# Edits to a minibinder for Endoribonuclease ToxN

Target, Endoribonuclease ToxN: MQNNGLSFFTVDSDYRNYLSSHDFRVPQKSSRPFTGIVFTVNGYCYYASLASPKPKHVSMNNSVDFIKIDEGNLGVINLNTMIPVPPSLLYDLNPVAMSTSTPEDLQYKNLIQDQLSWINQSHNKSVILKNATRLYYLIIKNKAKPKLKSRCCDFVKLEQKCLDYCGQKKIDFY
Starting binder, the first baseline: SLKKYLKILGTSLEIQKSVIISMPEDFKKIKYEKVPEEDKDFYDFEIENYLSQKKNFIKLSEIYKKLEAELKRNN

The complexes and the effects reported here all come from a structure prediction model and how it scores the interface; nothing was measured in a laboratory.

## Trial 1: L9D

Q: Would L9D leave the binder binding the target any differently from the baseline?

A: Yes, more weakly, by prediction. The baseline stays as it is. L9 is on the binder's first helix and has no steady contact with the target in this model. With D9 in its place, the model no longer settles on a reliable placement for the binder, so there are no new contacts to read. The edit swaps a greasy side chain for a charged one, which may suit a spot near the target's aromatic Y174 poorly.

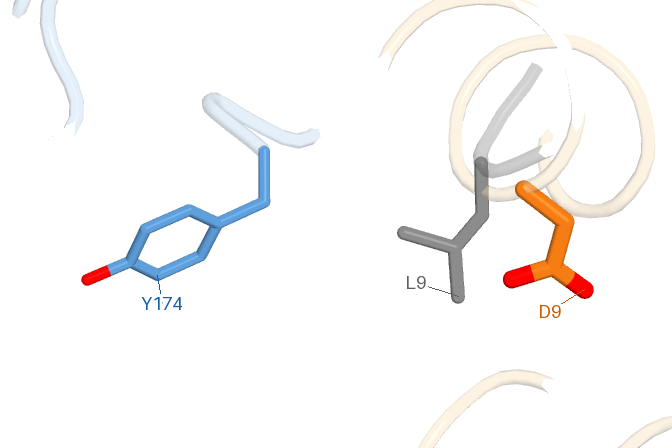
L9D laid onto the earlier design's pose, with the old side chain in gray, the new one in orange and the target's Y174 in blue. Only one of the repeated predictions is pictured each time, with dashes for its possible hydrogen bonds; a bond that most other predictions lack is treated as absent in the text.

## Trial 2: F45M

Q: We are deciding which designs to keep, so should the F45M variant bind the target worse than the baseline?

A: Yes, it is predicted to bind worse, and the baseline is kept. F45 sits on the binder's second helix, where its ring packs against the target's Y136 and Y137. M45 is also greasy, but it has no ring, and the model gives no dependable pose for it. A likely reason for the loss is that a flat aromatic side chain suits this pair of tyrosines better than a flexible, unbranched one.

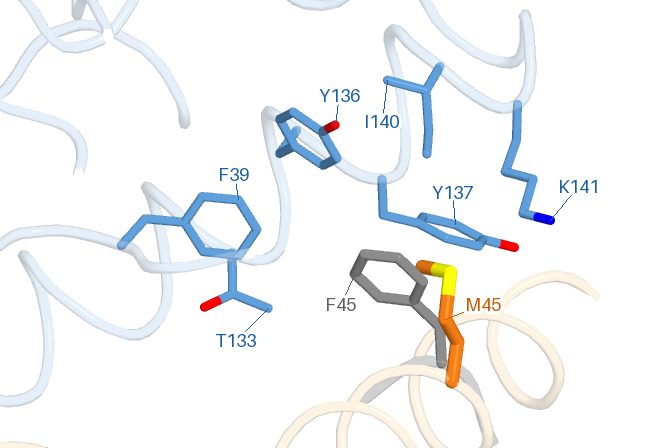
F45M laid onto the earlier design's pose, with the target's F39, T133, Y136, Y137, I140 and K141.

## Trial 3: E14R

Q: Is the E14R variant a stronger binder than the baseline?

A: Yes, stronger, according to the prediction, and E14R joins the baseline. E14, on the first helix, has no steady contact with the target, and R14 only comes near the target's N3. The new side chain's own contacts therefore don't explain the gain. What does change is the pose: the binder shifts, its T11 and I15 now pack on the target's F9, and I15 also reaches G36. That extra packing may account for the improvement.

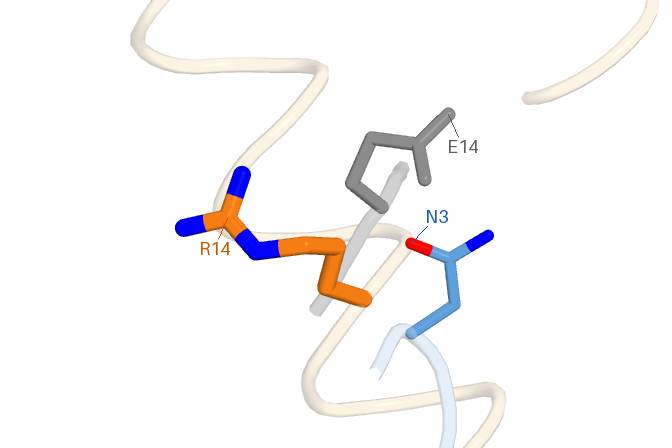
E14R, with the target's N3.

## Trial 4: E48I

Q: Does E48I strengthen or weaken the complex with the target?

A: It is predicted to do neither, so the baseline is unchanged. E48 lies on the second helix, at the margin of the target's V41. I48 stays at that same margin without settling into firm contact. Swapping a charged side chain for a greasy one might be expected to help beside a valine, but a side chain that makes so little contact probably has little to offer either way.

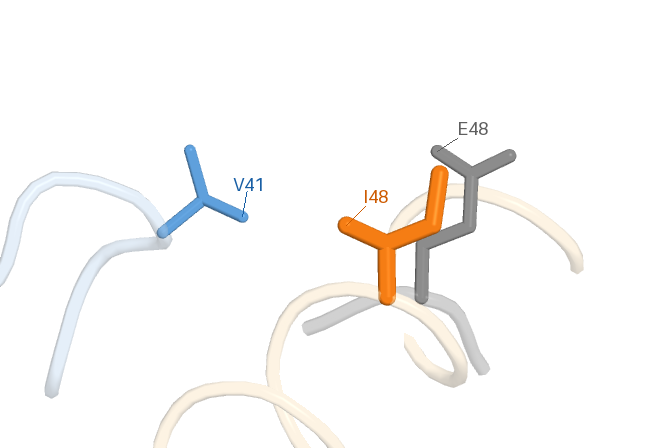
E48I, with the target's V41.

## Trial 5: L9I, F45V and Q53R

Q: Would L9I, F45V and Q53R together leave the binder binding the target any differently from the baseline?

A: Yes, much more weakly, by prediction, and none of the three is carried forward. In the baseline, L9 only grazes the target's Y174, F45 packs on T133, Y136 and Y137, and the side chain of Q53 hydrogen-bonds to the backbone of F39 while packing against it. With all three edits made, the model finds no trustworthy pose. V45 is smaller than F45 and has no ring, which may contribute, but this trial cannot separate the three effects.

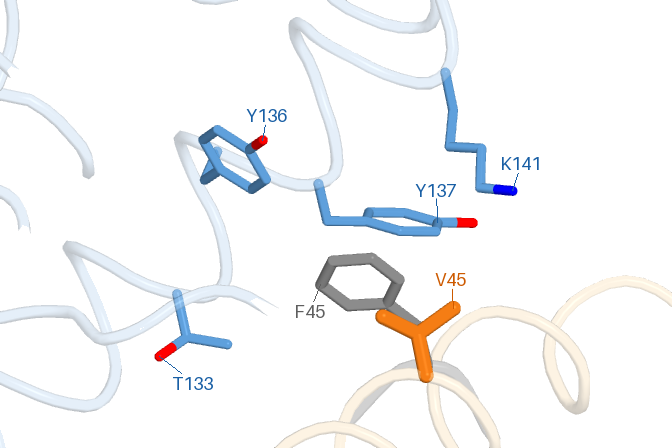
F45V laid onto the earlier design's pose, with the target's T133, Y136, Y137 and K141.

## Trial 6: Y5K, Q53N and L60Y

Q: Should a binder carrying Y5K, Q53N and L60Y bind the target worse than the baseline?

A: No, it is predicted to bind far better, and all three edits enter the baseline. On the first helix, Y5 packs on the target's D172 and Y174, while K5 merely approaches D172. On the second, Q53 gives up its bond to the backbone of F39, and N53 hydrogen-bonds to T40 instead. Y60 packs on Y174, as L60 did, but now with a ring.

Elsewhere, the binder's R14 gains a salt bridge with the target's D92, and the side chain of S12 bonds to the backbone of Y174. Some older contacts go, including that of Q16 with F39. The new polar contacts may help, but no single edit can be given the credit.

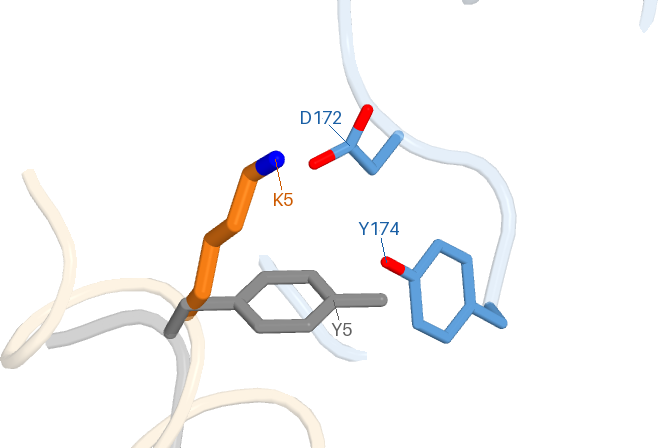
Y5K, with the target's D172 and Y174.

## Trial 7: S18R

Q: Is the S18R variant a stronger binder than the baseline?

A: No, weaker, in the model's estimate, and S18 stays. This first-helix serine makes a hydrogen bond through its own backbone to the target's K125. R18 packs on the target's N4 and G5 instead, and that bond disappears, along with the one from the binder's S22 to K125. The long side chain probably needs more room than this close contact allows.

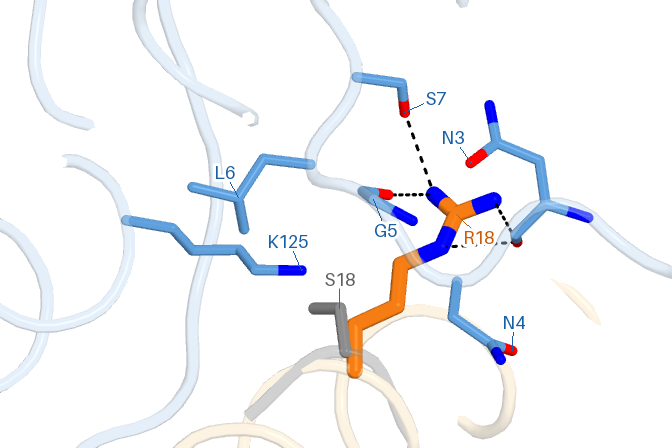
S18R, with the target's N3, N4, G5, L6, S7 and K125.

## Trial 8: S18M, E46Y and N56Y

Q: Do S18M, E46Y and N56Y together strengthen or weaken the complex with the target?

A: They are predicted to weaken it, and the baseline stands. Each new side chain packs more than the old one: M18 on the target's G5, L6 and L129, Y46 on T133, and Y56 on N42 and G43. The binder's D26 also gains a salt bridge with K130. Against that, the backbone bond from position 18 to K125 is lost, as is the hydrogen bond from the binder's D41 to Y137. Losing those polar contacts may outweigh the added packing, though the three edits can't be told apart.

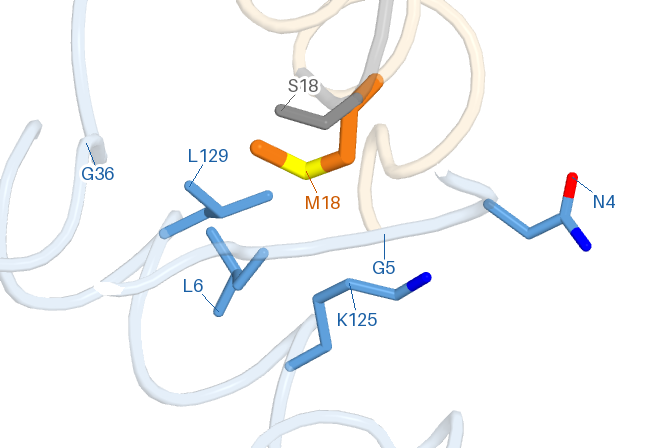
S18M, with the target's N4, G5, L6, G36, K125 and L129.

## Trial 9: S12Y, R14Y and Y60F

Q: Would S12Y, R14Y and Y60F together leave the binder binding the target any differently from the baseline?

A: Yes, more weakly, by prediction, so none is kept. S12 packs on the target's P87 and bonds to the backbone of Y174; Y12 packs on both residues but loses the bond. R14 has a salt bridge with D92 and a hydrogen bond to S7; Y14 has neither, and turns to G5 instead. F60 still packs on Y174, as Y60 does. The lost charge pairing is a plausible cause, but the trial does not isolate it.

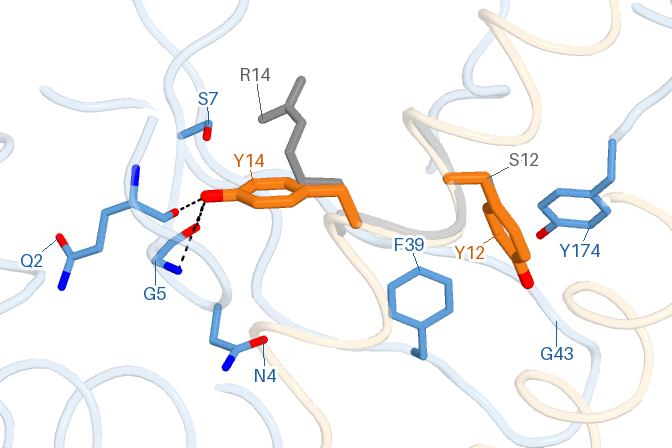
R14Y and S12Y, with the target's Q2, N4, G5, S7, F39, G43 and Y174.

## Trial 10: N49L

Q: If we are choosing designs to keep, should the N49L variant bind the target worse than the baseline?

A: Yes, worse, the prediction says, and N49 remains. On the second helix, N49 uses its side chain to hydrogen-bond to the backbone of the target's N42, and it packs on T133. L49 can only pack, and does so on T40. The binder's S12 also loses its bond to the backbone of Y174, and I15 leaves V38 and C45. A greasy side chain cannot replace the hydrogen bond of N49, which probably matters here.

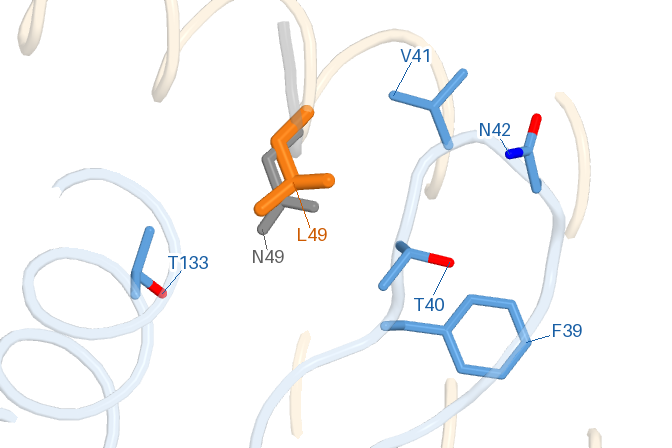
N49L, with the target's F39, T40, V41, N42 and T133.

## Trial 11: I8L, L9I and D39Y

Q: Is the variant with I8L, L9I and D39Y a stronger binder than the baseline?

A: No, it is predicted to be weaker, and the baseline is unchanged. On the first helix, L8 packs on the target's P87 and S88 just as I8 does. L9 packs on Y174 in this baseline, but I9 has no steady contact. On the second helix, D39 touches nothing firmly, and Y39 only nears R134. The clearest loss is at position 9, where the altered side-chain shape may fit less well, though the edits were made together.

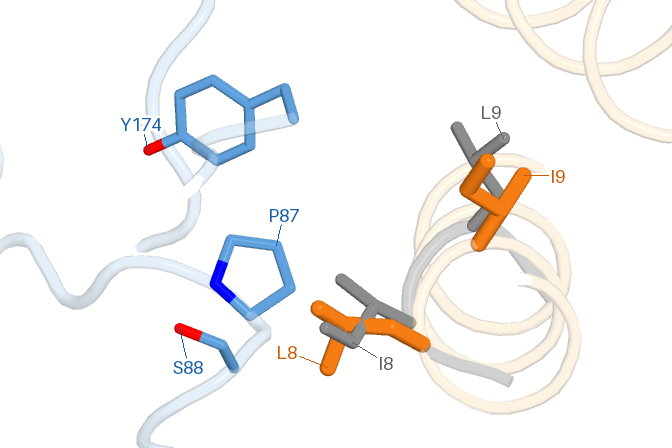
I8L and L9I, with the target's P87, S88 and Y174.

## Trial 12: L9N, N49H and N56L

Q: Do L9N, N49H and N56L together strengthen or weaken the complex with the target?

A: They weaken it greatly, by prediction, and none is carried forward. N9 hardly meets the target's Y174, on which L9 packs. H49 packs on V38, F39 and T133 and bonds to the backbone of F39, but gives up N49's bond to the backbone of N42. L56 stays at the edge, near T40 and G43. The binder's S12 also loses its contacts with P87 and the backbone of Y174. Putting a polar side chain at position 9 may be part of the trouble; the shares remain unknown.

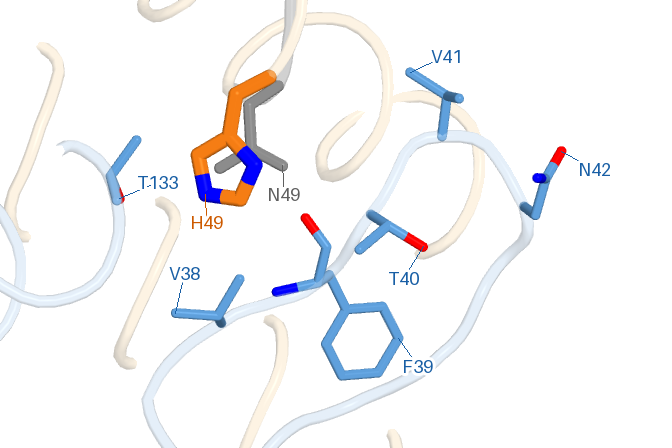
N49H, with the target's V38, F39, T40, V41, N42 and T133.

## Trial 13: E46W

Q: Would E46W leave the binder binding the target any differently from the baseline?

A: No, essentially no differently, as far as the model can tell, and E46 stays. On the second helix, E46 only skims the target's K130 and T133, whereas W46 packs on both. The binder's D39 gains a salt bridge with R134, and Y43 a hydrogen bond to K130. Yet D41 loses its hydrogen bond to Y137 and its packing there. These gains and losses may roughly cancel.

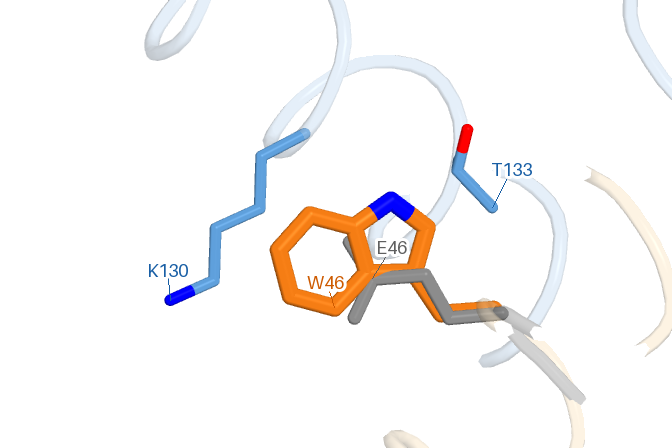
E46W, with the target's K130 and T133.

## Trial 14: K5R

Q: Should the K5R variant bind the target worse than the baseline?

A: No, about the same, by prediction, and K5 is retained. K5, on the first helix, lies near the target's D172 without firm contact. R5 forms a salt bridge with D172 and a hydrogen bond to Y174. Both side chains are positively charged, but the contacts don't explain why the better-connected one brings no gain.

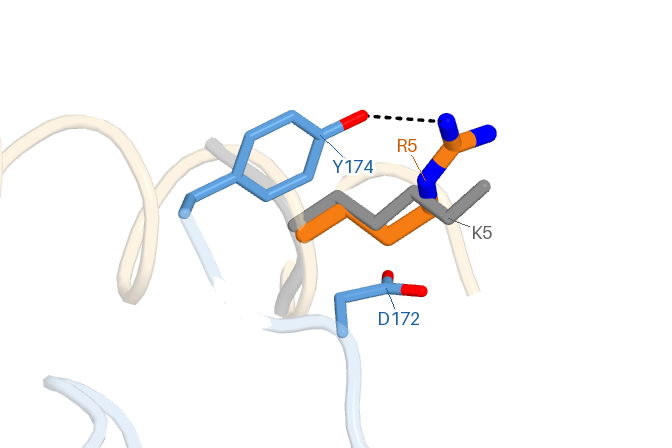
K5R, with the target's D172 and Y174.

## Trial 15: V19L, N49S and Y60F

Q: Is the variant with V19L, N49S and Y60F a stronger binder than the baseline?

A: No, weaker, the model predicts, and the baseline holds. V19, on the first helix, packs on the target's F39, while L19 packs on T40 instead. S49 keeps the bond to the backbone of N42 but loses N49's packing on T133, perhaps because serine is smaller. F60 packs on Y174 much as Y60 does. Which edit costs most is unclear.

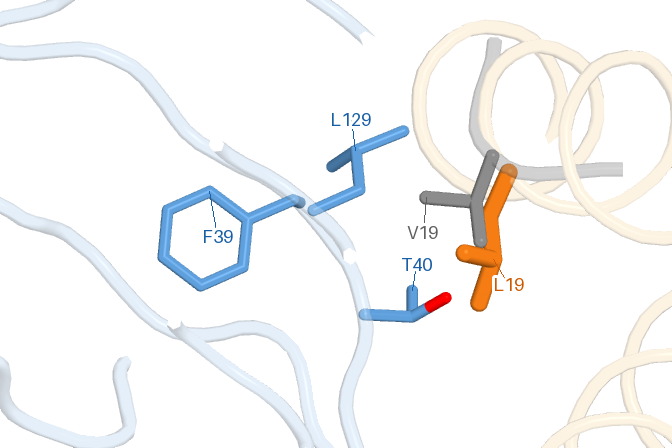
V19L, with the target's F39, T40 and L129.

## Trial 16: K5Y, V19I and D41E

Q: Do K5Y, V19I and D41E together strengthen or weaken the complex with the target?

A: They are expected to weaken it, and none is kept. The edited positions look sound: Y5 packs on the target's Y174 and bonds to its backbone, I19 adds L129 to V19's contact with F39, and E41 keeps D41's contacts with Y137 and K143. The losses lie elsewhere on the first helix. L9 no longer packs on Y174, S12 loses its bond to the backbone there, and S18 loses its backbone bond to K125. The larger side chains at 5 and 19 may push the helix slightly out of place, but that is only a guess.

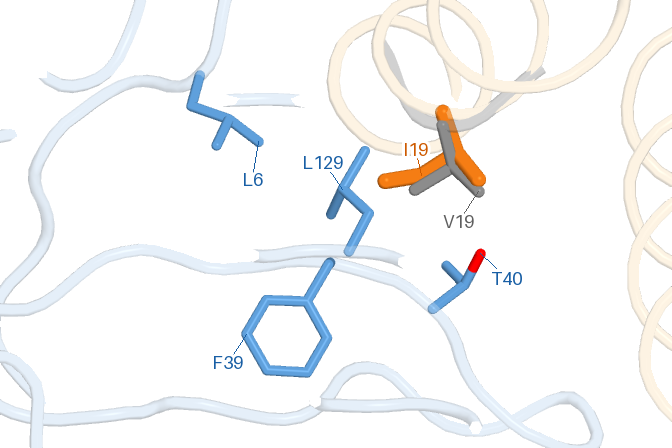
V19I, with the target's L6, F39, T40 and L129.

## Trial 17: K5E, S18A and S52T

Q: Would K5E, S18A and S52T together leave the binder binding the target any differently from the baseline?

A: Yes, more strongly, by prediction, and all three join the baseline. E5 sits close to the target's D172, a like charge that should be unfavorable, yet it also hydrogen-bonds to Y174 and packs on it. A18 keeps the backbone bond to K125 and packs on G5 and L6. T52, on the second helix, just reaches G43. The small A18 may fit the close contact well, but the gain belongs to the three edits jointly.

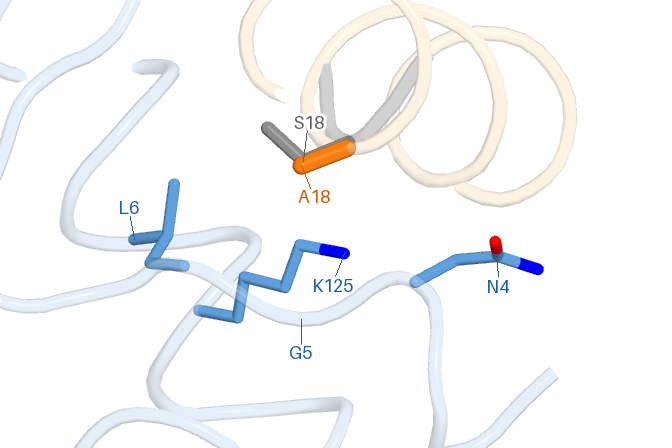
S18A, with the target's N4, G5, L6 and K125.

## Trial 18: S12M, D26L and F42M

Q: Should a binder with S12M, D26L and F42M bind the target worse than the baseline?

A: No, about the same, by prediction, so the baseline is left as it was. M12 still packs on the target's P87 and Y174 but loses S12's bond to the backbone of Y174. L26 packs on K130, where D26 has no steady contact. M42 keeps F42's packing on R134 and Y137 but not on T133, while the binder's N49 gains a hydrogen bond to T133. Small gains may offset small losses.

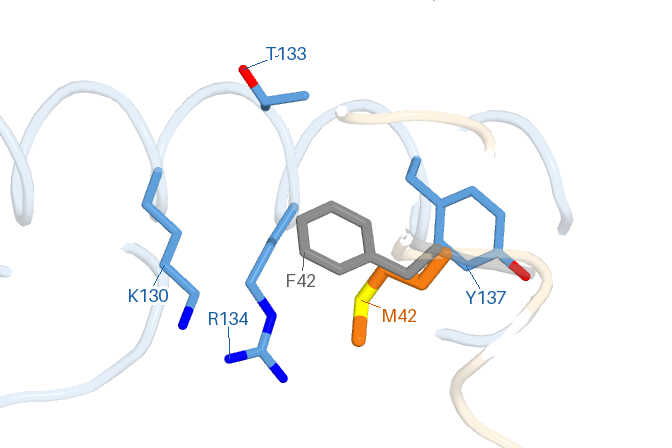
F42M, with the target's K130, T133, R134 and Y137.

## The best design

Q: Which design comes out best?

A: The one from trial 17, which carries Y5E, E14R, S18A, S52T, Q53N and L60Y relative to the start. It is predicted to bind far better than the starting design.

Best design: SLKKELKILGTSLRIQKAVIISMPEDFKKIKYEKVPEEDKDFYDFEIENYLTNKKNFIKYSEIYKKLEAELKRNN

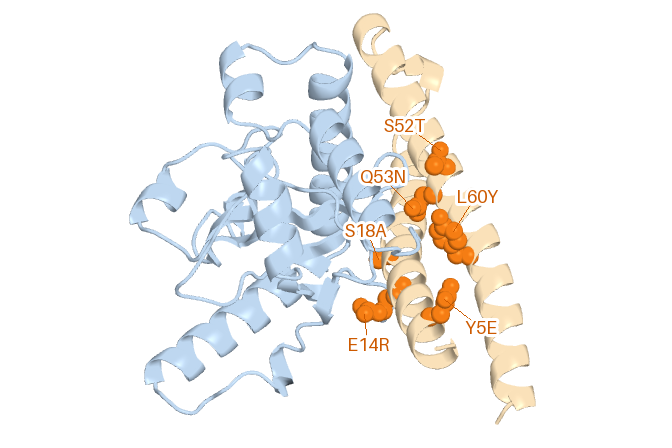
The whole final complex, with the target in pale blue, the binder in pale orange and the side chains that differ from the start as orange spheres.

## What this target wants from a binder

Q: Which positions carry the interface, and what does each need?

A: The predictions favor a greasy first-helix face, with L9 on the target's Y174 and I15 among F9, V38, F39 and C45. Every change tried at 9 was in a weaker design, though only L9D was tested alone. Position 18 favors a small residue close to K125: S18R alone weakened the complex, while S18A was part of a gain. R14 is worth keeping for its salt bridge with D92.

On the second helix, F45 should stay aromatic against Y136 and Y137. N49 should keep both its bond to the backbone of N42 and its packing on T133; leucine alone did worse, and histidine and serine appeared only in weaker combinations. N53 and Y60 came in with a large joint gain, so their separate worth is unproven.

Q: What should be avoided?

A: The predictions speak against charge at 9, a long side chain at 18 and the loss of the ring at 45. They also warn against counting contacts as progress: W46 and R5 both gained some without any predicted benefit. Position 5 remains unsettled, since E5 sits near a like charge yet belongs to the best design.